# Case Study: Packing a Three-Helix Minibinder Against GrpE

The target was the protein GrpE from a Bryobacteraceae bacterium, a member of the family that serves as nucleotide exchange factors for the chaperone DnaK. The sequence used may be one domain of it.

Target sequence: MDENQQSTVVETPDSAESALDPETTAGTPQELLELRQSKAELQDRILRLQAEFDNFRKRTERERMEYAEFAGEMTIRAILPMLDDFERALKAAAGAENELVRGIELIYGRMLESLAKQGLESVSSLGNQFDPHLHEAIGRIESAEHQDGEILQEYQKGYRLKGRLLRPAMVQVAVRQ

The binder was a minibinder of 63 residues.

Starting design: GEEEIAEAFFLLMMAYLIVVLGFTLEDFEEMREFFESLSPEERREFLRELTEYILEYIEEEDQ

The predicted pose of the binder on its target:
Amino acid sequence: MDENQQSTVVETPDSAESALDPETTAGTPQELLELRQSKAELQDRILRLQAEFDNFRKRTERERMEYAEFAGEMTIRAILPMLDDFERALKAAAGAENELVRGIELIYGRMLESLAKQGLESVSSLGNQFDPHLHEAIGRIESAEHQDGEILQEYQKGYRLKGRLLRPAMVQVAVRQ
Amino acid sequence: GEEEIAEAFFLLMMAYLIVVLGFTLEDFEEMREFFESLSPEERREFLRELTEYILEYIEEEDQ
Repeated sequence: MDENQQSTVVETPDSAESALDPETTAGTPQELLELRQSKAELQDRILRLQAEFDNFRKRTERERMEYAEFAGEMTIRAILPMLDDFERALKAAAGAENELVRGIELIYGRMLESLAKQGLESVSSLGNQFDPHLHEAIGRIESAEHQDGEILQEYQKGYRLKGRLLRPAMVQVAVRQ
Repeated sequence: GEEEIAEAFFLLMMAYLIVVLGFTLEDFEEMREFFESLSPEERREFLRELTEYILEYIEEEDQ
């Protein structure tokens, strides 16, 4: 019965909601307090970040309108690896039905629309014939089931901006005889 | 695994902020340091909150 040594912590708990769950296993009020403090710290960090986003958005929107013509090729090149990582992650998360994944897919679609308006286009790879102006073959596999030069796998998506190749697609091609 | 997926989602959010909202690469680096300081559970909560924030912006723009 040593709850009195920690009574200040217990007597000022964040209210009833937290106290409902851990009756059987928590055992120690200190463990519960540490979990609450860690959650509160995270929520506070997120809230501050959200406030910074809002302030930055308002300021940047005015500045962005003045300098919109500079959001161009260099910016797009910088985000291509981020697109690669996302497409890998989306494939790994395939079949998960949760609100976070769905929300992220919506945001991704909007970003692709914005990039397409700026002239960004992906290079067609899977199922097409290899084209050295668009693709880089980093693997070759003998196959009797596919046409010579047919692209069997895409390791990295290629992109063009306003008709100019930014980077080739990295692919695996079929080889016959 | 789950940690690589969370990082990729974070990077997508940053790409959106850079392309659409004009965030700088310096802003991205600062946010990356914050994200990397979080536990895996905290990262998922951060992504949920950030996703909702961006979706609210998108909804406002569509009006």

Structures and binding outcomes alike were computed here; none was measured in an experiment.

The starting design was modelled as three helices resting on a mostly helical surface of the target. Helix 1 ran along the middle of the site. Its I5 lay on the target's A89 and A92, F9 on F86, A89, V101 and I104, L12 on F86, Y108 and M111, and Y16 on I107 and M111. Helix 2 and the loop before it covered the target's F53 and F56, through binder residues such as F23 and M31. Helix 3 added T51, I54 and L55 around the target's I107, with F46 on L49. Near its end, two acids formed salt bridges: E60 with the target's R57, and D62 with R110. The site was therefore largely greasy, with charged residues towards its edge.

This design was the first reference. Each mutant below was compared with the reference of its moment, and replaced it only if it was predicted to bind better.

## 1. L12M, L17Y, V19N and L55R

The first mutant combined L12M, L17Y, V19N and L55R, and it was a far poorer predicted binder. The reference stayed. In it, L12 touched the target's F86, Y108 and M111, L17 touched F53, V19 touched I79 and L115, and L55 touched L106 and I107. The mutant could not be placed reliably, so its own contacts cannot be read. Putting a charged arginine where L55 had met two greasy residues may have hurt, but the four changes were not separated.

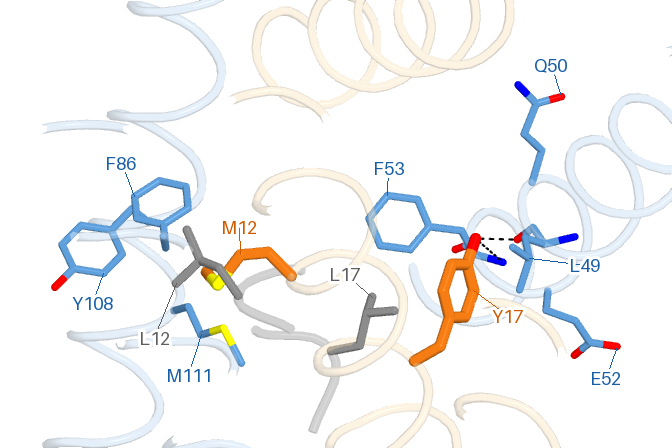
L12M and L17Y near the target's F53, F86, Y108 and M111, with the old side chains in gray, the new ones in orange and the target's residues in blue. Only one of the repeated predictions is pictured each time, with dashes for its possible hydrogen bonds; the text goes by what most predictions agree on, which may be fewer bonds.

## 2. V20N, R44D, T51V and I54V

The next mutant carried V20N, R44D, T51V and I54V. It ranked higher in the predictions and became the new reference. N20, on helix 1, gained a hydrogen bond to the target's S114, where V20 had made only slight contact. On helix 3, V51 kept T51's contacts with the target's L100, G103 and I107 and added I104, while V54 still met I107. D44 touched L100 only lightly. Valine's greasier side chain probably suited the surface at position 51 better than threonine's, though the gain belongs to the set.

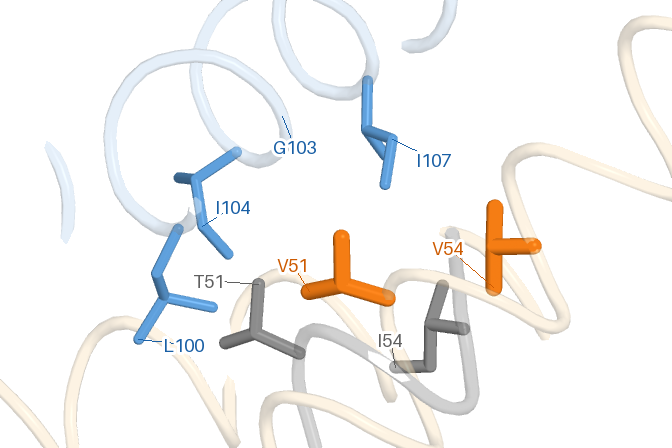
T51V and I54V beside the target's L100, G103, I104 and I107.

## 3. L12R

A single change, L12R, was expected to reduce affinity severely, and the reference was kept. L12 had been resting on the target's F86 and Y108 from the middle of helix 1. No dependable position was found for the mutant. The likely reason is that arginine brought a positive charge into a greasy part of the site.

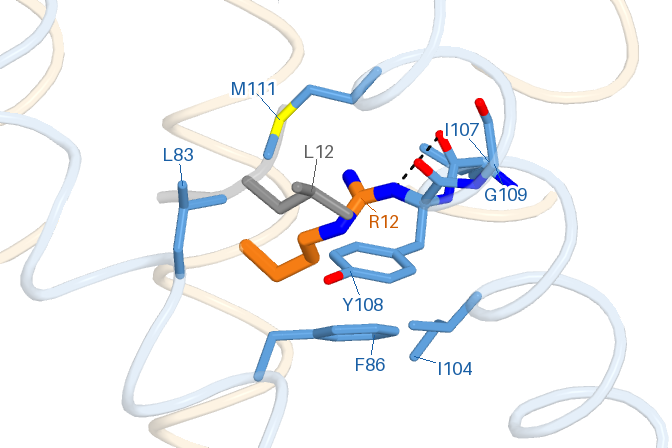
L12R facing the target's F86, I104, Y108 and M111.

## 4. Y57Q

With Y57Q, computed binding was about level, so the reference did not change. Y57, on helix 3, had only brushed the target's R64, and Q57 made no lasting contact at all. Nearby, I58 picked up the target's I107. The tyrosine apparently had little to lose at this spot.

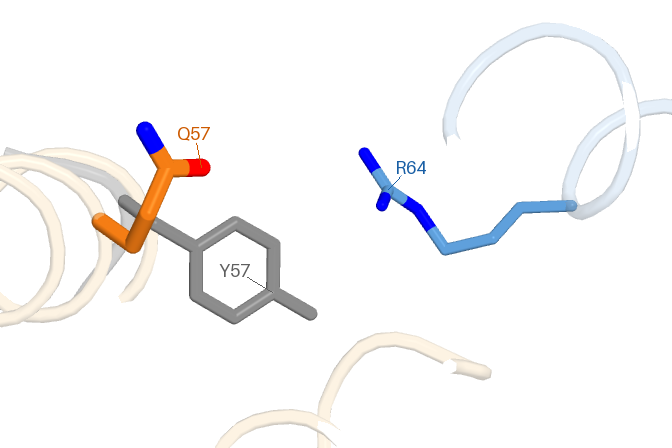
Y57Q near the target's R64.

## 5. F46H

F46H made a poorer predicted binder, and the reference stood. At the start of helix 3, F46 had covered the target's L49; H46 held no steady contact. Elsewhere, F9 lost V101, M13 lost I104 and Y16 lost R110, while L12 and A15 gained M111 and L55 gained G103. Histidine is smaller and more polar than phenylalanine, which probably made it a weaker partner for a leucine.

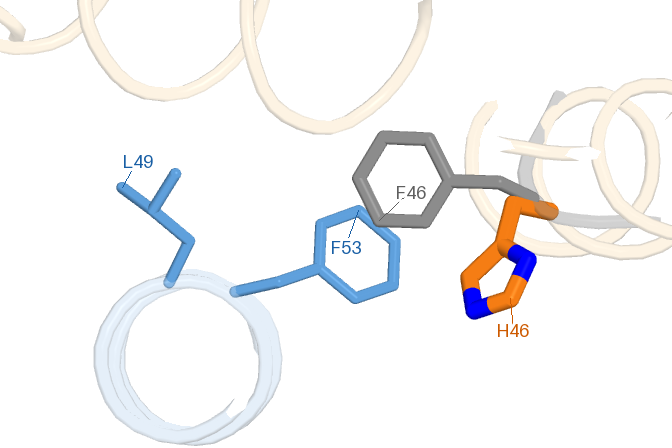
F46H beside the target's L49 and F53.

## 6. L12W, G22F, R48F and L50D

L12W, G22F, R48F and L50D were made together, and computed binding went down sharply. The reference remained in place. There, L12 met the target's F86 and Y108, R48 lay along L100, L50 sat against F53 and F56, and G22 grazed E63 and Y67. The mutant had no trustworthy pose. An acid in place of L50, facing two phenylalanines, is a plausible source of trouble, but no single change can be blamed.

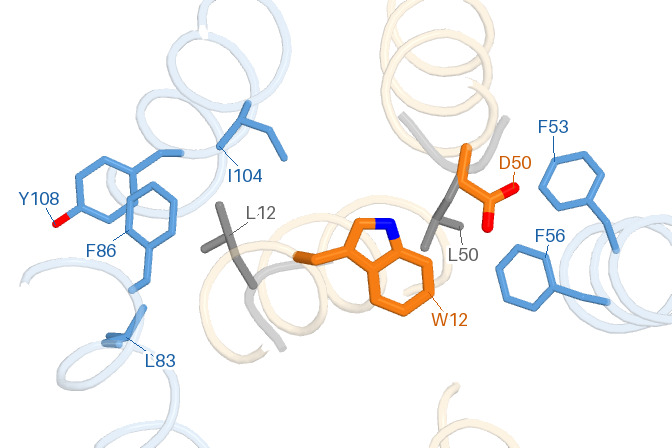
L12W and L50D, laid onto the earlier pose, near the target's F53, F56, F86 and Y108.

## 7. L12I

L12I alone left the predicted ranking essentially unchanged, and the reference was retained. I12 kept the target's F86 and Y108 and also reached L83 and M111, while V19 let go of M111. Isoleucine is as greasy as leucine and similar in size, which may be why the swap was tolerated.

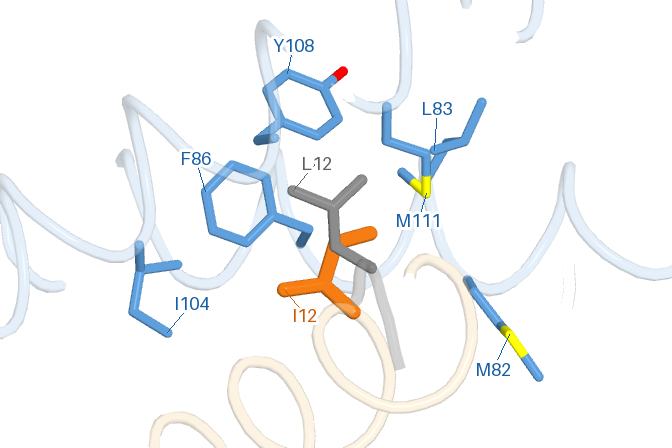
L12I among the target's L83, F86, Y108 and M111.

## 8. A8Q, L12E, Y57W and D62E

This mutant joined A8Q, L12E, Y57W and D62E. It was a far poorer predicted binder, leaving the reference as it was. A8 had touched the target's D85, L12 its F86 and Y108, and D62 had held a salt bridge with R110; Y57 had made only light contact with R64. The model gave no reliable placement for the mutant. A negative charge at position 12, against greasy residues, may have contributed, though the changes were tested only as a group.

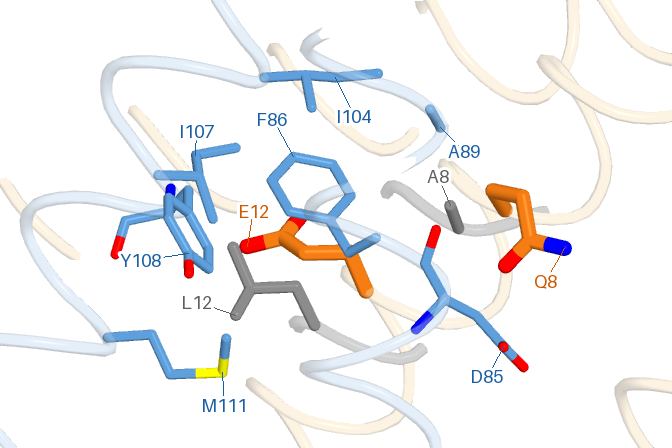
A8Q and L12E near the target's D85, F86, Y108 and M111.

## 9. Y16K

Y16K, a lone change, was expected to reduce affinity by a large margin. The reference was not replaced. Y16 had spanned the target's I107, R110 and M111 from helix 1, and the mutant could not be positioned with confidence. Lysine lacks the aromatic ring and carries a positive charge, probably unwelcome close to the target's R110.

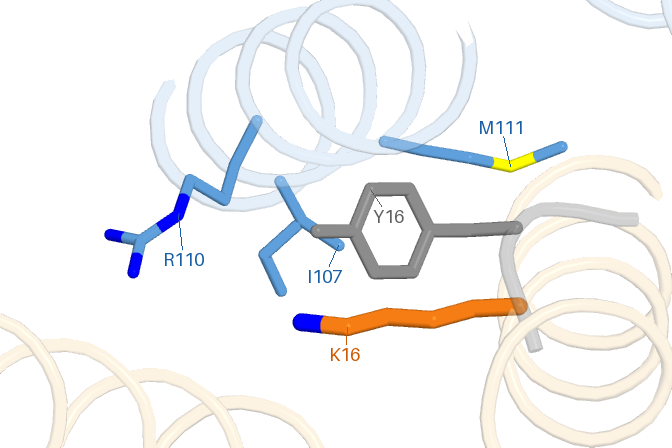
Y16K beside the target's I107, R110 and M111.

## 10. L12W

Tested by itself, L12W ranked lower in the predictions, and the reference held. W12 kept the target's F86 and Y108 and added L83 and M111, yet M13 lost I104. More contact at position 12 did not bring better predicted binding; the bulk of tryptophan may have been too much for the space.

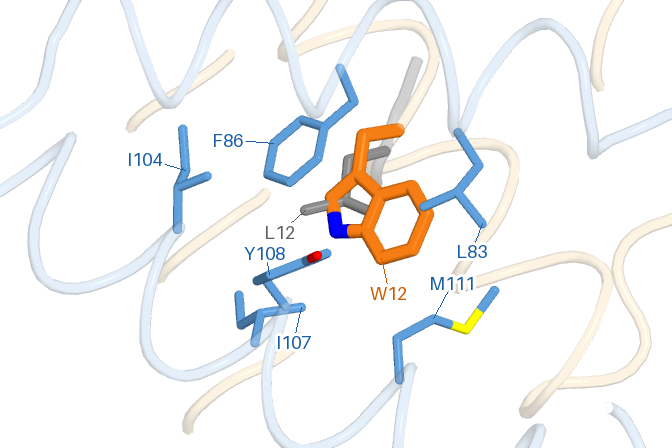
L12W among the target's L83, F86, I104, Y108 and M111.

## 11. L11S

L11S gave a better predicted binder and became the new reference. S11 still touched the target's M82, as L11 had. Around it, L12 and A15 gained contact with M111 and I58 with I107, while V19 lost M111. These neighbouring gains may have helped, but the contacts do not settle why a small polar residue was favoured over leucine.

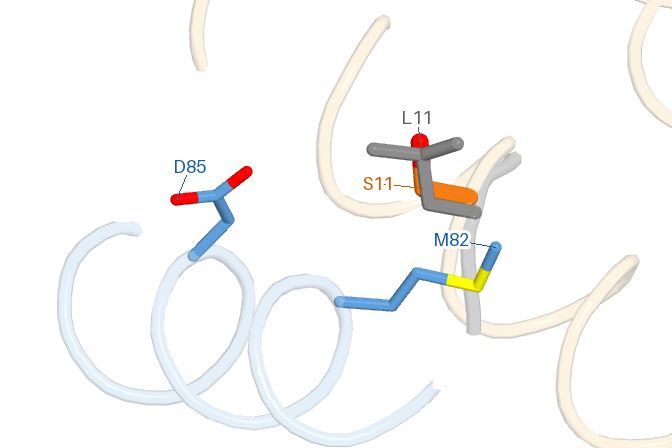
L11S near the target's M82 and D85.

## 12. F28Y

For F28Y, computed binding barely moved, and the reference was kept. On helix 2, Y28 lay on the target's M82 just as F28 had. Both side chains are aromatic and close in size, a likely reason for the similar result.

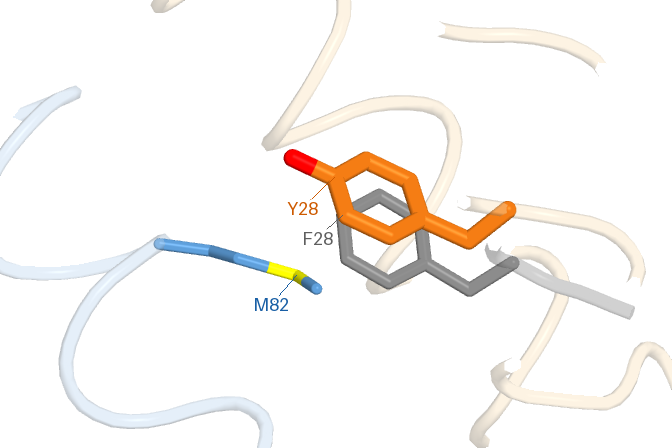
F28Y beside the target's M82.

## 13. A15P, E42K, E45D and E61I

A15P, E42K, E45D and E61I together made a far poorer predicted binder, so the reference stayed. In it, A15 touched the target's I79, M82 and M111, E42 held a salt bridge with R45, E45 lay against L49, and E61 only skimmed R64. No contacts can be trusted for the mutant. Proline commonly disrupts helices, and position 15 lies within helix 1, so A15P is a reasonable suspect, though not an isolated one.

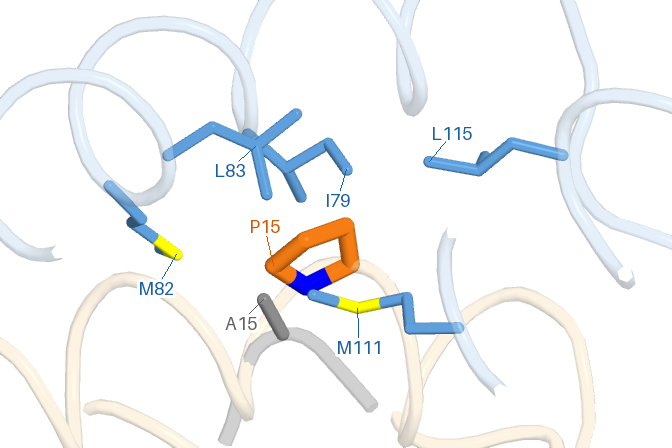
A15P, laid onto the earlier pose, near the target's I79, M82 and M111.

## 14. M14I, L17D, S37N and Y53F

The mutant with M14I, L17D, S37N and Y53F was expected to reduce affinity greatly, and the reference was unchanged. Of the four original residues, only Y53 had firm contacts, with the target's F53 and R57. M14 and S37 made slight ones, with F56 and R45, and L17 had none that lasted. The mutant lacked a dependable pose, and the earlier contacts do not explain so large a drop.

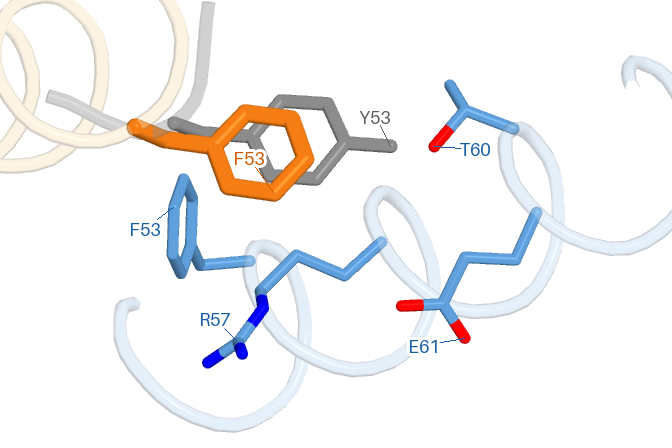
Y53F, laid onto the earlier pose, near the target's F53 and R57.

## 15. L17V, F23Y, F28M and Y53N

Combining L17V, F23Y, F28M and Y53N lowered the predicted ranking, and the reference stood. V17, like L17, had no steady contact, and M28 still met the target's M82. Y23 exchanged T60 for F53 while keeping F56. N53 held the target's F53 but lost R57, and F34 gained L42. Asparagine's small, polar side chain may have covered the surface less well than tyrosine, but the changes came as a set.

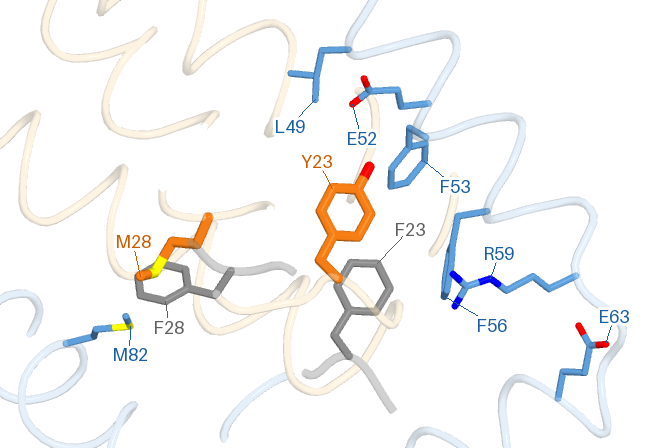
F23Y and F28M near the target's F53, F56 and M82.

## 16. I5W, L12M, M13V and I58E

I5W, L12M, M13V and I58E left computed binding roughly where it was, and the reference carried on. W5 kept the target's A89, A92 and A93. M12 kept its partners and added I104 and I107, whereas V13 touched those two only faintly. E58 gave up I107 but formed a salt bridge with R110, and A15 lost M111. Gains and losses may simply have balanced.

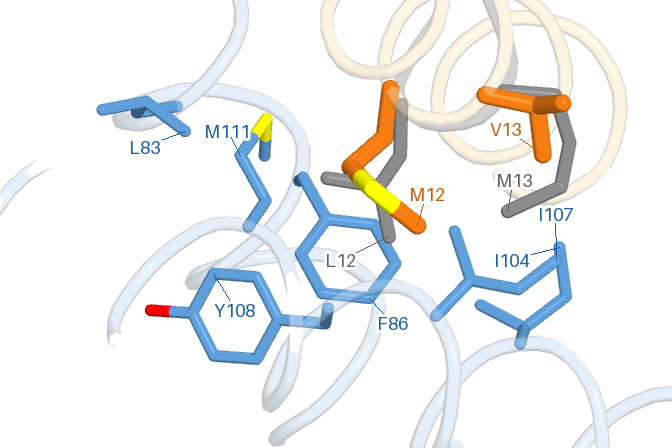
L12M and M13V among the target's F86, I104, I107, Y108 and M111.

## 17. A15G

A15G was predicted to bind about as well as the reference, which was retained. G15 made fainter contact with the target's I79, M82 and M111, and I58 lost I107. Alanine's side chain is only a methyl group, so removing it probably cost little.

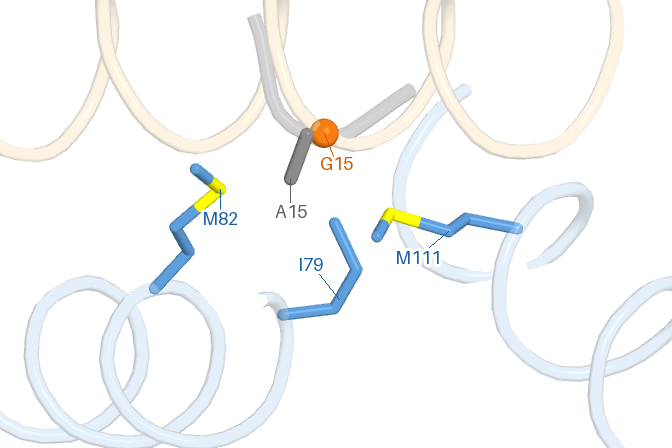
A15G near the target's I79, M82 and M111.

## 18. F9E, L21F, F46G and I58A

F9E, L21F, F46G and I58A together sent computed binding down steeply, and the reference remained. E9 still touched the target's F86 and I104 but lost A89 and V101. G46 gave up L49 for a faint touch on I46, F21 lost T60, and A58 kept R110 but not I107. Replacing a large aromatic with an acid at position 9 probably hurt, although the other changes may share the cost.

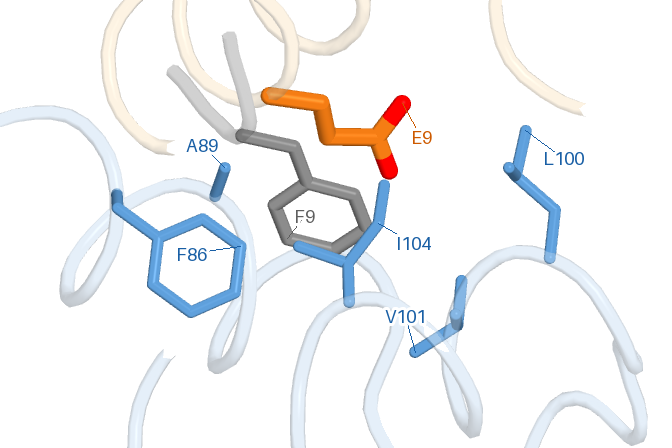
F9E facing the target's F86, A89, V101 and I104.

## 19. L12M

L12M, made alone, ranked higher in the predictions and took over as the reference. M12 touched the same target residues as L12: F86, Y108 and M111. Methionine's longer, more flexible side chain may fit there slightly differently, but the listed contacts do not show why it scored better.

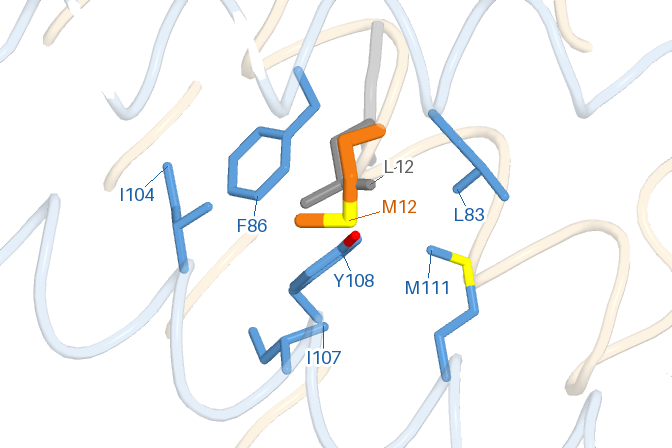
L12M among the target's F86, Y108 and M111.

## What this target wants from a binder

The last reference was the best design overall, and a far better predicted binder than the starting one. It carried L11S, L12M, V20N, R44D, T51V and I54V.

Final design: GEEEIAEAFFSMMMAYLIVNLGFTLEDFEEMREFFESLSPEERDEFLRELVEYVLEYIEEEDQ

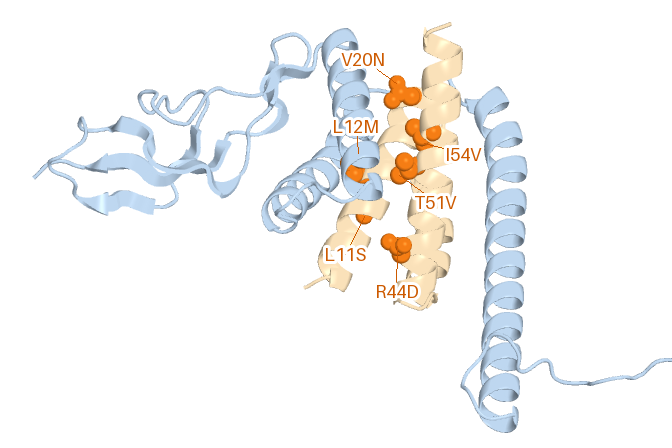
The whole final complex, with the target in pale blue, the binder in pale orange and the side chains that differ from the start as orange spheres.

The predictions favor a greasy stripe along helix 1. Position 12, facing the target's F86, Y108 and M111, wants an uncharged, flexible side chain of middling size: methionine did best, leucine and isoleucine were close, tryptophan was poorer, and arginine was very poor. Glutamate also failed there, but only in company. Position 16 favors tyrosine over lysine near the target's R110. Phenylalanine at position 9 looks worth keeping, though its replacement by glutamate was never tested alone.

Position 11 favors serine over leucine beside the target's M82, a reminder that not every contact needs a greasy partner. Position 15 tolerates alanine or glycine; proline is best avoided, with the caution that it was tried only alongside other changes. Asparagine at position 20 can reach the target's S114 and belonged to a favorable set.

On helix 3, phenylalanine at position 46 is preferred over histidine against the target's L49. Valines at 51 and 54 suit the surface around the target's I107, again as part of a set. Acids fit best near the target's arginines, as D62 does with R110. Positions 28 and 57 are more forgiving: tyrosine could replace phenylalanine at 28, and glutamine could replace tyrosine at 57, with little predicted effect.